# Reshaping a minibinder against DNA polymerase subunit beta

The target was DNA polymerase subunit beta from Bacillota, possibly a single domain of it.

Target sequence: MNCQIFKQRMIIMLTPDEKKKYASGWTKRLKEKETKIKQNHKKALDKAIKIAEILKSKYGVEKVVLFGSIASGKFWEHSDIDIAVYGIDEERYMDIIWEASQLASPFKVDLVPIEKISDKLKRKIENEGMKL

Starting binder: NDEKRRNLENFLEQFARVVDYQLRRLRELKERIRDGDGDDDDRREARRIKRLIRRWIDKAMDRVDEDAPDFRDDARDVLRYLRRRFDRLD

Co-folded model of the target and the binder:
């Protein structure tokens, strides 16, 4: 049904001061959401950097590249930490996933060996990803 | 406690996907070998994958017992499911 028409009729019935109050409430709530998303994005980046440090130093990984919404600036409330890993030792892969999942908390991490992704995604990661 | 559960769930989701990938590779290798299209490299890779999956599942069990014992039963259900799928191909 037409929610737009109903909303317009309610707004017309308001005084100028009430219209201001109504609009500012919505704007304030939206701004608070954006601030929280920015804060969580920074926390997720810090987690990703720490994970990359451990993958390289402890597990001998050659390169770690952040991709997906966390790298593109489209980070949102339920975004994961998506990382591509170059030179992963399959013998240690379970240990890597275990530690990354602990370190990423409270975010979900998705750890992808570069060998398992499509050529299209690989090129996108290499051109647009954030090398950690 | 909720943090530990969430971390375990994230691990199990990824671990299941990685095990599924290796099981698919193993199935393809076994079909090639069965059909006469396999070589010594294929047989060697199949043995490596079997050893790898077995070791991964064993280590995952140990990690759950050590680091997340309160969730042991839930995690074991997932790990036993993966083990059964592996046993059917082993």
């Amino acid at each position: 049904m037409n929610c737009q028409i109903f909303k317009q009729r309610m707004i017309i019935m308001l005084t100028p001061d009430e219209k201001k109050k109504y609009a500012s409430g919505w704007t304030k709530r939206l701004k608070e959401k954006e601030t929280k998303i920015k804060q969580n994005h920074k926390k997720a980046l810090d987690k990703a950097i720490k994970i990359a440090e451990i993958l390289k130093s402890k597990y001998g990984v050659e390169k770690v590249v952040l991709f997906g919404s966390i790298a593109s600036g489209k980070f949102w409330e339920h975004s994961d930490i998506d990382i591509a890993v170059y030179g992963i030792d399959e013998e240690r892969y379970m240990d890597i996933i275990w530690e990354a999942s602990q370190l990423a908390s409270p975010f979900k991490v998705d750890l992808v060996p570069i060998e398992k992704i499509s050529d299209k995604l690989k090129r996108k990661i290499e051109n647009e990803g954030m090398k950690l | 406690n909720d943090e530990k559960r969430r971390n375990l769930e994230n691990f199990l989701e990824q671990f299941a996907r990685v095990v599924d990938y290796q099981l698919r590779r193993l199935r393809e290798l076994k079909e090639r070998i069965r059909d006469g299209d396999g070589d010594d490299d294929d047989r060697r890779e199949a043995r490596r994958i079997k050893r790898l999956i077995r070791r991964w599942i064993d280590k995952a069990m140990d990690r759950v017992d050590e680091d997340a014992p309160d969730f042991r039963d839930d995690a074991r259900d997932v790990l036993r499911y993966l083990r059964r799928r592996f046993d059917r191909l082993d």

All structures and binding effects here are model predictions, so experiments might show something different.

## Mutant 1

The binder received aspartate in place of Asn7, lysine in place of Trp56 and serine in place of Asp67. In a word, the prediction was worse, and by a wide margin. The model could not place this mutant reliably. The original side chains had met the target's Gln102 and Ser105 (Asn7), Glu90, Tyr93 and Met94 (Trp56), and Trp98 (Asp67), but no single loss could be blamed.

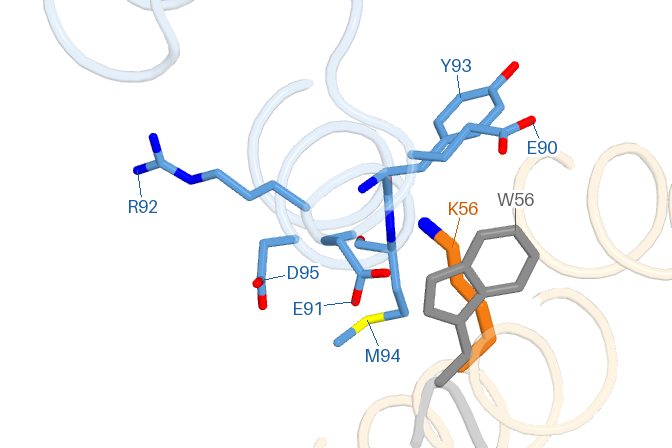
Lysine in place of Trp56, overlaid on the earlier pose near target residues Glu90 to Asp95, with the old side chain gray, the new orange and the target blue. These views use one predicted model apiece and draw its polar contacts as dashes; some don't hold up in repeat predictions, and the text doesn't count them.

## Mutant 2

With arginine in place of Lys59, predicted binding stayed level. Both long, positive side chains lay against the target's Met94 and formed a salt bridge with its Asp95. The starting design was retained.

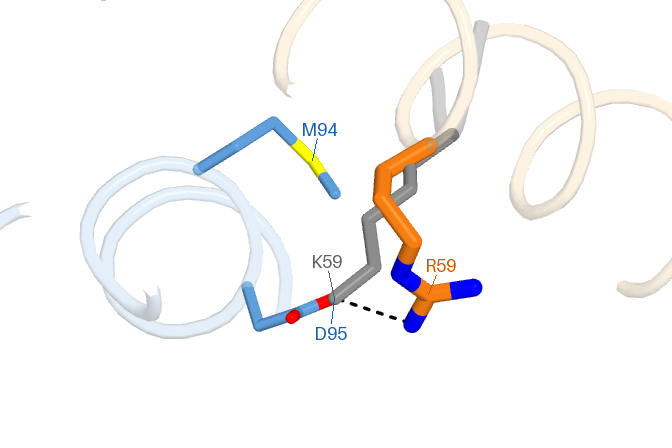
Arginine in place of Lys59, with the target's Met94 and Asp95.

## Mutant 3

Tyrosine in place of Phe15, on the first helix, seemed to hurt predicted binding. The ring still touched the target's Met94, but the binder's Phe11, Lys59 and Ala60 no longer did. The added hydroxyl may have disturbed this largely nonpolar cluster.

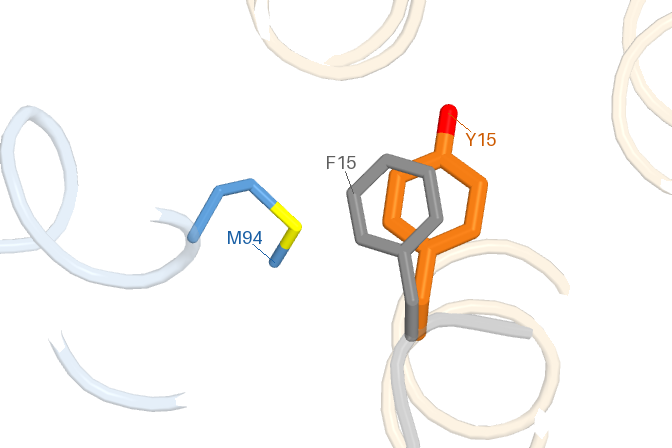
Tyrosine in place of Phe15, with the target's Met94.

## Mutant 4

Putting alanine in place of Val18 improved the modelled grip. Alanine kept the contact with the target's Tyr93, while the binder's Phe15 gained one with the target's Ile97. The smaller side chain perhaps let the helix settle closer. This became the best design so far.

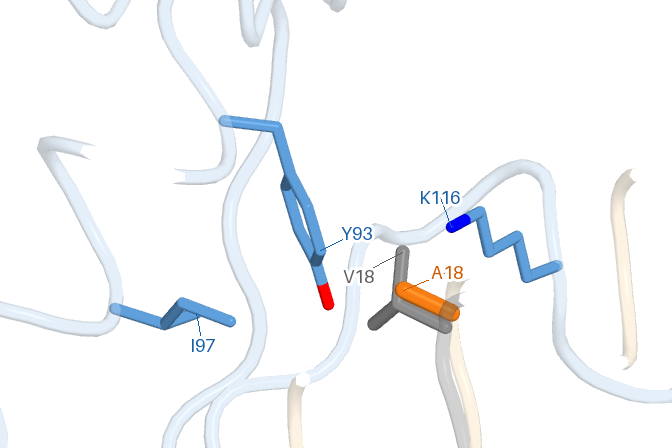
Alanine in place of Val18, with the target's Tyr93, Ile97 and Lys116.

## Mutant 5

For tyrosine in place of Asn7, isoleucine in place of Tyr21 and histidine in place of Arg25, the computed verdict was neutral. Tyr7 reached the target's Ser101 and hydrogen-bonded to its Gln102 instead of Ser105. Ile21 lost the target's Lys116, and position 25 made no lasting contact either way. Gains and losses may have cancelled, and nothing was carried forward.

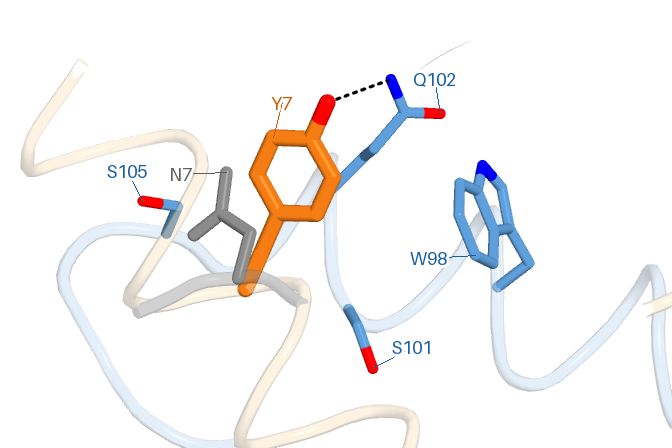
Tyrosine in place of Asn7, with the target's Trp98, Ser101, Gln102 and Ser105.

## Mutant 6

With glutamine in place of Arg25, predicted binding held steady. Neither residue engaged the target consistently, which probably explained why the charge mattered little. Arginine stayed.

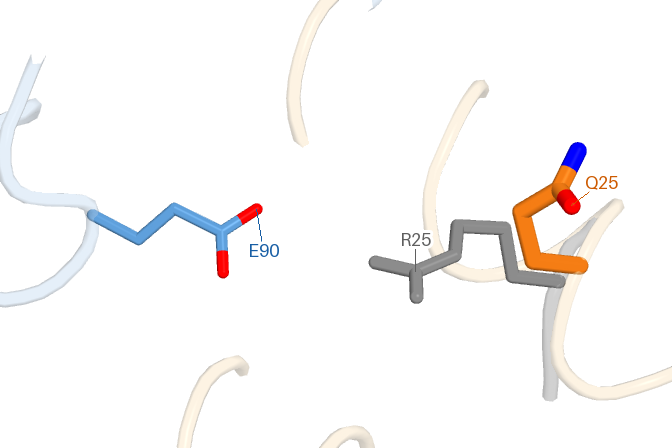
Glutamine in place of Arg25, with the target's Glu90.

## Mutant 7

Aspartate in place of Glu3, glutamine in place of Arg48 and alanine in place of Val64 seemed to do nothing to predicted binding. Asp3 only grazed the target's Ser105, Ala64 hardly reached its Trp98, and Gln48 lost the salt bridge to its Glu90. The original contacts therefore looked dispensable, though the mutant was not adopted.

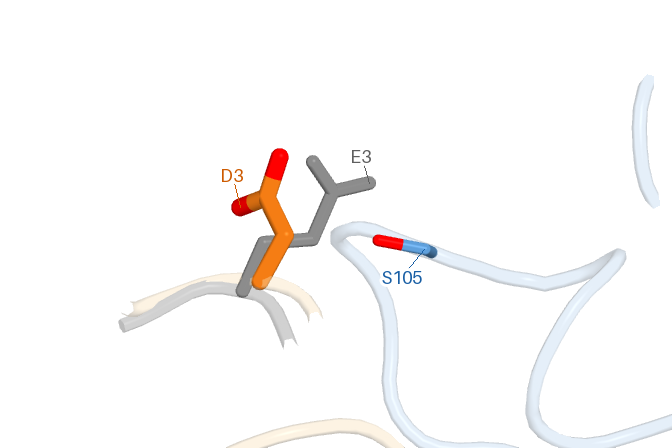
Aspartate in place of Glu3, with the target's Ser105.

## Mutant 8

Introducing lysine in place of Arg17 left the modelled grip about the same. Arginine had formed a salt bridge with the target's Asp110, whereas the shorter lysine merely brushed that residue and Lys116. The bridge apparently contributed little, but arginine remained.

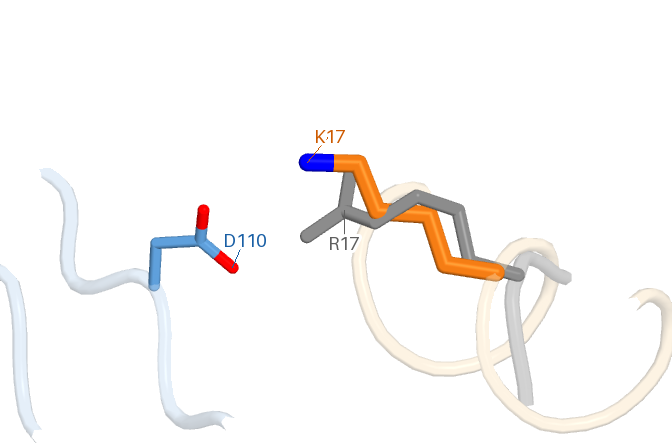
Lysine in place of Arg17, with the target's Asp110.

## Mutant 9

Proline in place of Phe11, glutamate in place of Gln14 and glutamine in place of Arg17 earned a much worse prediction. Pro11 lost the target's Met94 and Ile97, and proline also tends to disrupt helices. Glu14 gave up hydrogen bonds to the target's Ser101 and the backbone of Val109 and Leu111. It also put negative charge beside the target's Asp110 just as position 17 stopped pairing with it. Any of these could have contributed.

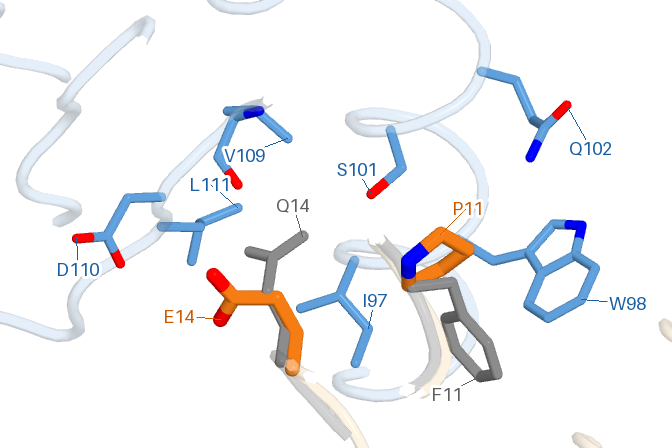
Glutamate in place of Gln14 and proline in place of Phe11, with target residues including Ile97, Trp98 and Asp110.

## Mutant 10

With glutamine in place of Glu3, serine in place of Asn10 and tyrosine in place of Phe15, predicted binding fell sharply. Gln3 and Ser10 kept hydrogen bonds to the target's Ser105 and Val109 backbone, respectively. Tyr15 lost the target's Ile97, while the binder's Leu8 and Ala60 left its Trp98 and Met94. Tyrosine had already been unfavorable alone, though the other replacements may have deepened the fall.

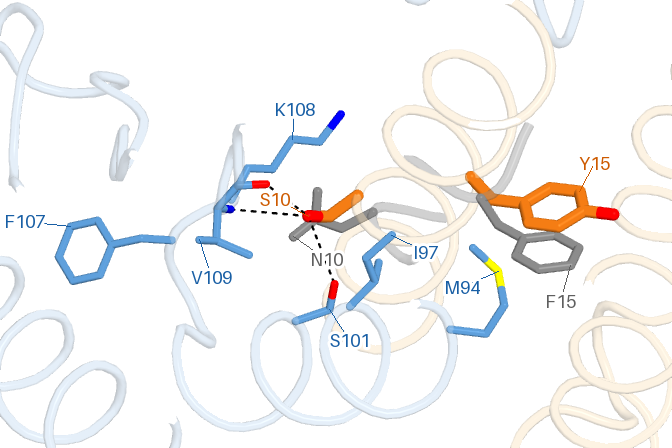
Serine in place of Asn10 and tyrosine in place of Phe15, with target residues including Met94, Ile97 and Val109.

## Mutant 11

Isoleucine in place of Phe11, aspartate in place of Tyr21 and methionine in place of Lys59 appeared to weaken predicted binding. Ile11 still met the target's Trp98 but missed Met94 and Ile97. Asp21 lost the target's Lys116, and uncharged Met59 could touch its Asp95 but form no salt bridge. The individual costs could not be separated.

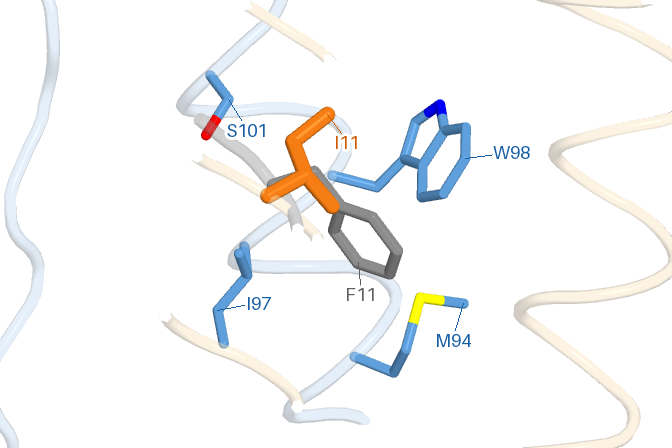
Isoleucine in place of Phe11, with the target's Met94, Ile97, Trp98 and Ser101.

## Mutant 12

Putting valine in place of Phe11 loosened the modelled grip. Valine still touched the target's Met94, Ile97 and Trp98, but the backbone hydrogen bond to its Ser101 vanished, and binder positions 7, 10 and 14 each lost a contact. The large ring probably filled this hydrophobic patch better and steadied the helix.

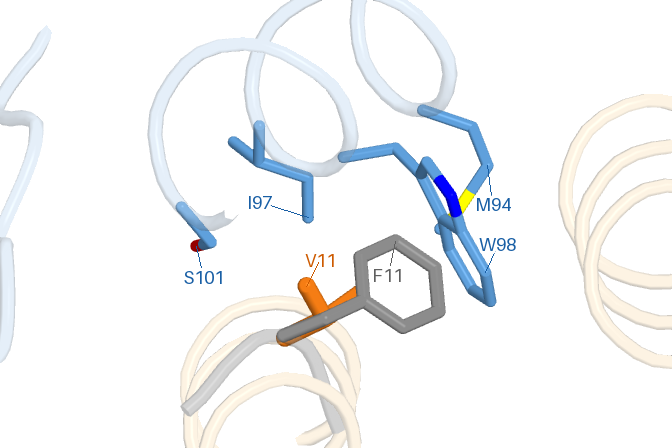
Valine in place of Phe11, with the target's Met94, Ile97, Trp98 and Ser101.

## Mutant 13

For glutamine in place of Glu3, aspartate in place of Asn7 and leucine in place of Gln14, the one-word prediction was better. Gln3 shifted from the target's Ser105 to Pro106, while Asp7 kept a hydrogen bond to Ser105. Leu14 surrendered glutamine's hydrogen bonds but still rested against the target's Ile97. A nonpolar side chain may have suited that spot, since burying polar groups is costly, but no replacement was tested alone. All three were carried into the new best design so far.

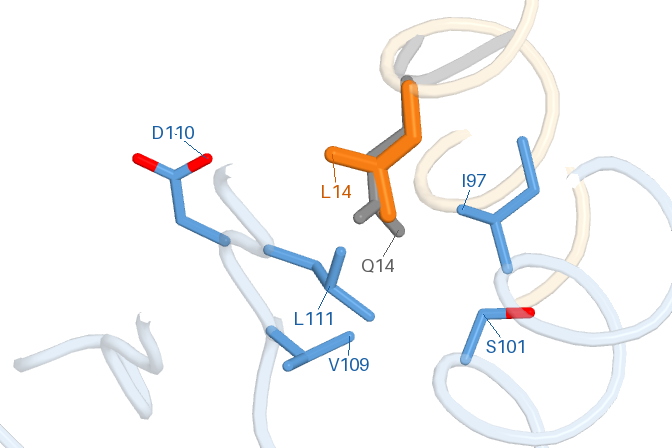
Leucine in place of Gln14, with target residues including Ile97, Ser101 and Val109.

## Mutant 14

With leucine in place of Tyr21, aspartate in place of Gln22 and valine in place of Ala60, predicted binding fell. Leu21 and Val60 kept their contacts with the target's Lys116 and Met94, respectively. Asp22 traded a hydrogen bond to the target's Glu90 for a salt bridge with Lys116, and the binder's Trp56 lost its bond to the Glu90 backbone. The new bridge apparently did not repay the losses.

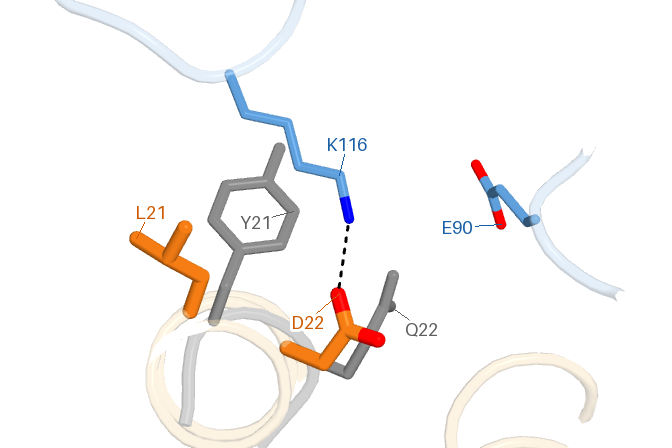
Aspartate in place of Gln22 and leucine in place of Tyr21, with the target's Glu90 and Lys116.

## Mutant 15

Phenylalanine in place of Lys4, glutamine in place of Arg25 and lysine in place of Trp56 seemed to hurt predicted binding badly. Phe4 only skimmed the target's Gln102, and Gln25 stayed clear. Lys56 touched the target's Tyr93 and paired with Glu90, but tryptophan's hydrogen bond to the Glu90 backbone disappeared, as did the binder's Arg48 salt bridge and Ala60 contact. Losing the broad ring, as in mutant 1, was the likeliest cause, though it was never isolated.

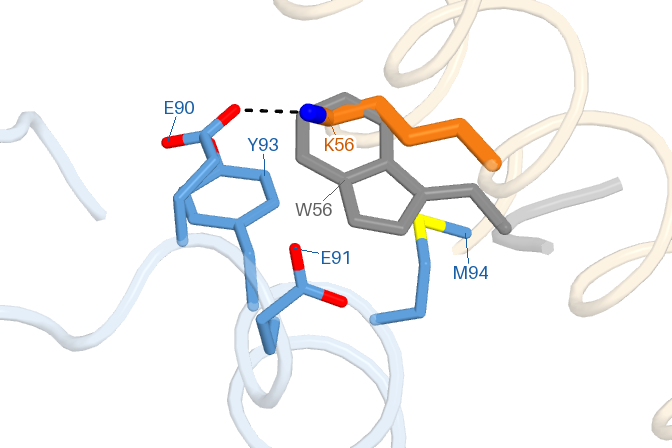
Lysine in place of Trp56, with the target's Glu90, Glu91, Tyr93 and Met94.

## Mutant 16

Combining alanine in place of Tyr21, aspartate in place of Gln22 and valine in place of Ala60 weakened the modelled grip. Ala21 fell short of the target's Lys116, and Val60 stayed against its Met94. As in mutant 14, Asp22 turned toward Lys116, and both hydrogen bonds to the target's Glu90 were lost. The repeat cast suspicion on the shared replacements, although both mutants also lacked Tyr21.

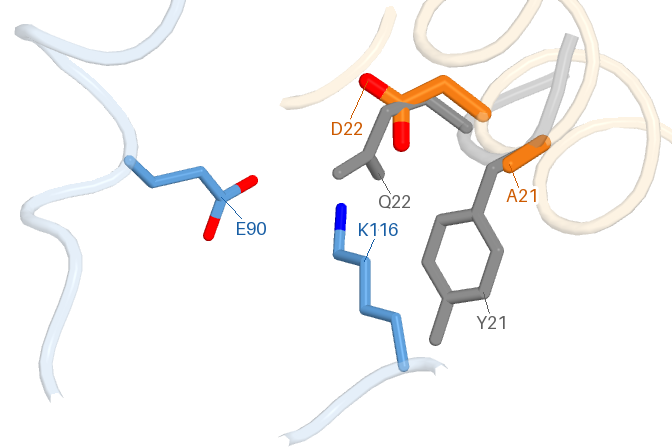
Aspartate in place of Gln22 and alanine in place of Tyr21, with the target's Glu90 and Lys116.

## What the predictions favored

The overall best was mutant 13, carrying Gln3, Asp7, Leu14 and Ala18, and it was predicted to bind far better than the start.

Final binder: NDQKRRDLENFLELFARAVDYQLRRLRELKERIRDGDGDDDDRREARRIKRLIRRWIDKAMDRVDEDAPDFRDDARDVLRYLRRRFDRLD

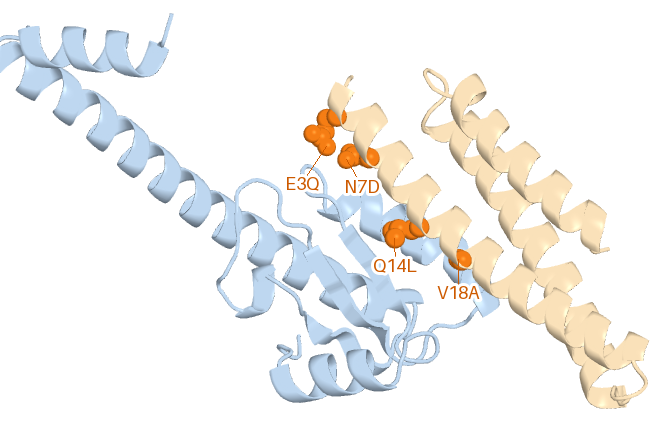
The final complex, with the target pale blue, the binder pale orange and side chains differing from the start as orange spheres.

The predictions favored covering the target's Tyr93, Met94, Ile97 and Trp98 with well-fitted nonpolar side chains: phenylalanine at binder positions 11 and 15, small alanine at 18, and probably tryptophan at 56. Leucine at 14 was favored in company with Gln3 and Asp7.

Around that patch, the preferred design hydrogen-bonded to the target's Glu90 through Gln22 and Trp56, and offered its Asp95 a positive residue at 59, where lysine and arginine served equally. Binder positions 17, 25, 48 and 64 looked more forgiving.

The predictions argued against smaller side chains at 11 and a ring hydroxyl at 15. On evidence from combined replacements only, they also disfavored lysine at 56, glutamate at 14 beside the target's Asp110, and aspartate at 22 together with valine at 60.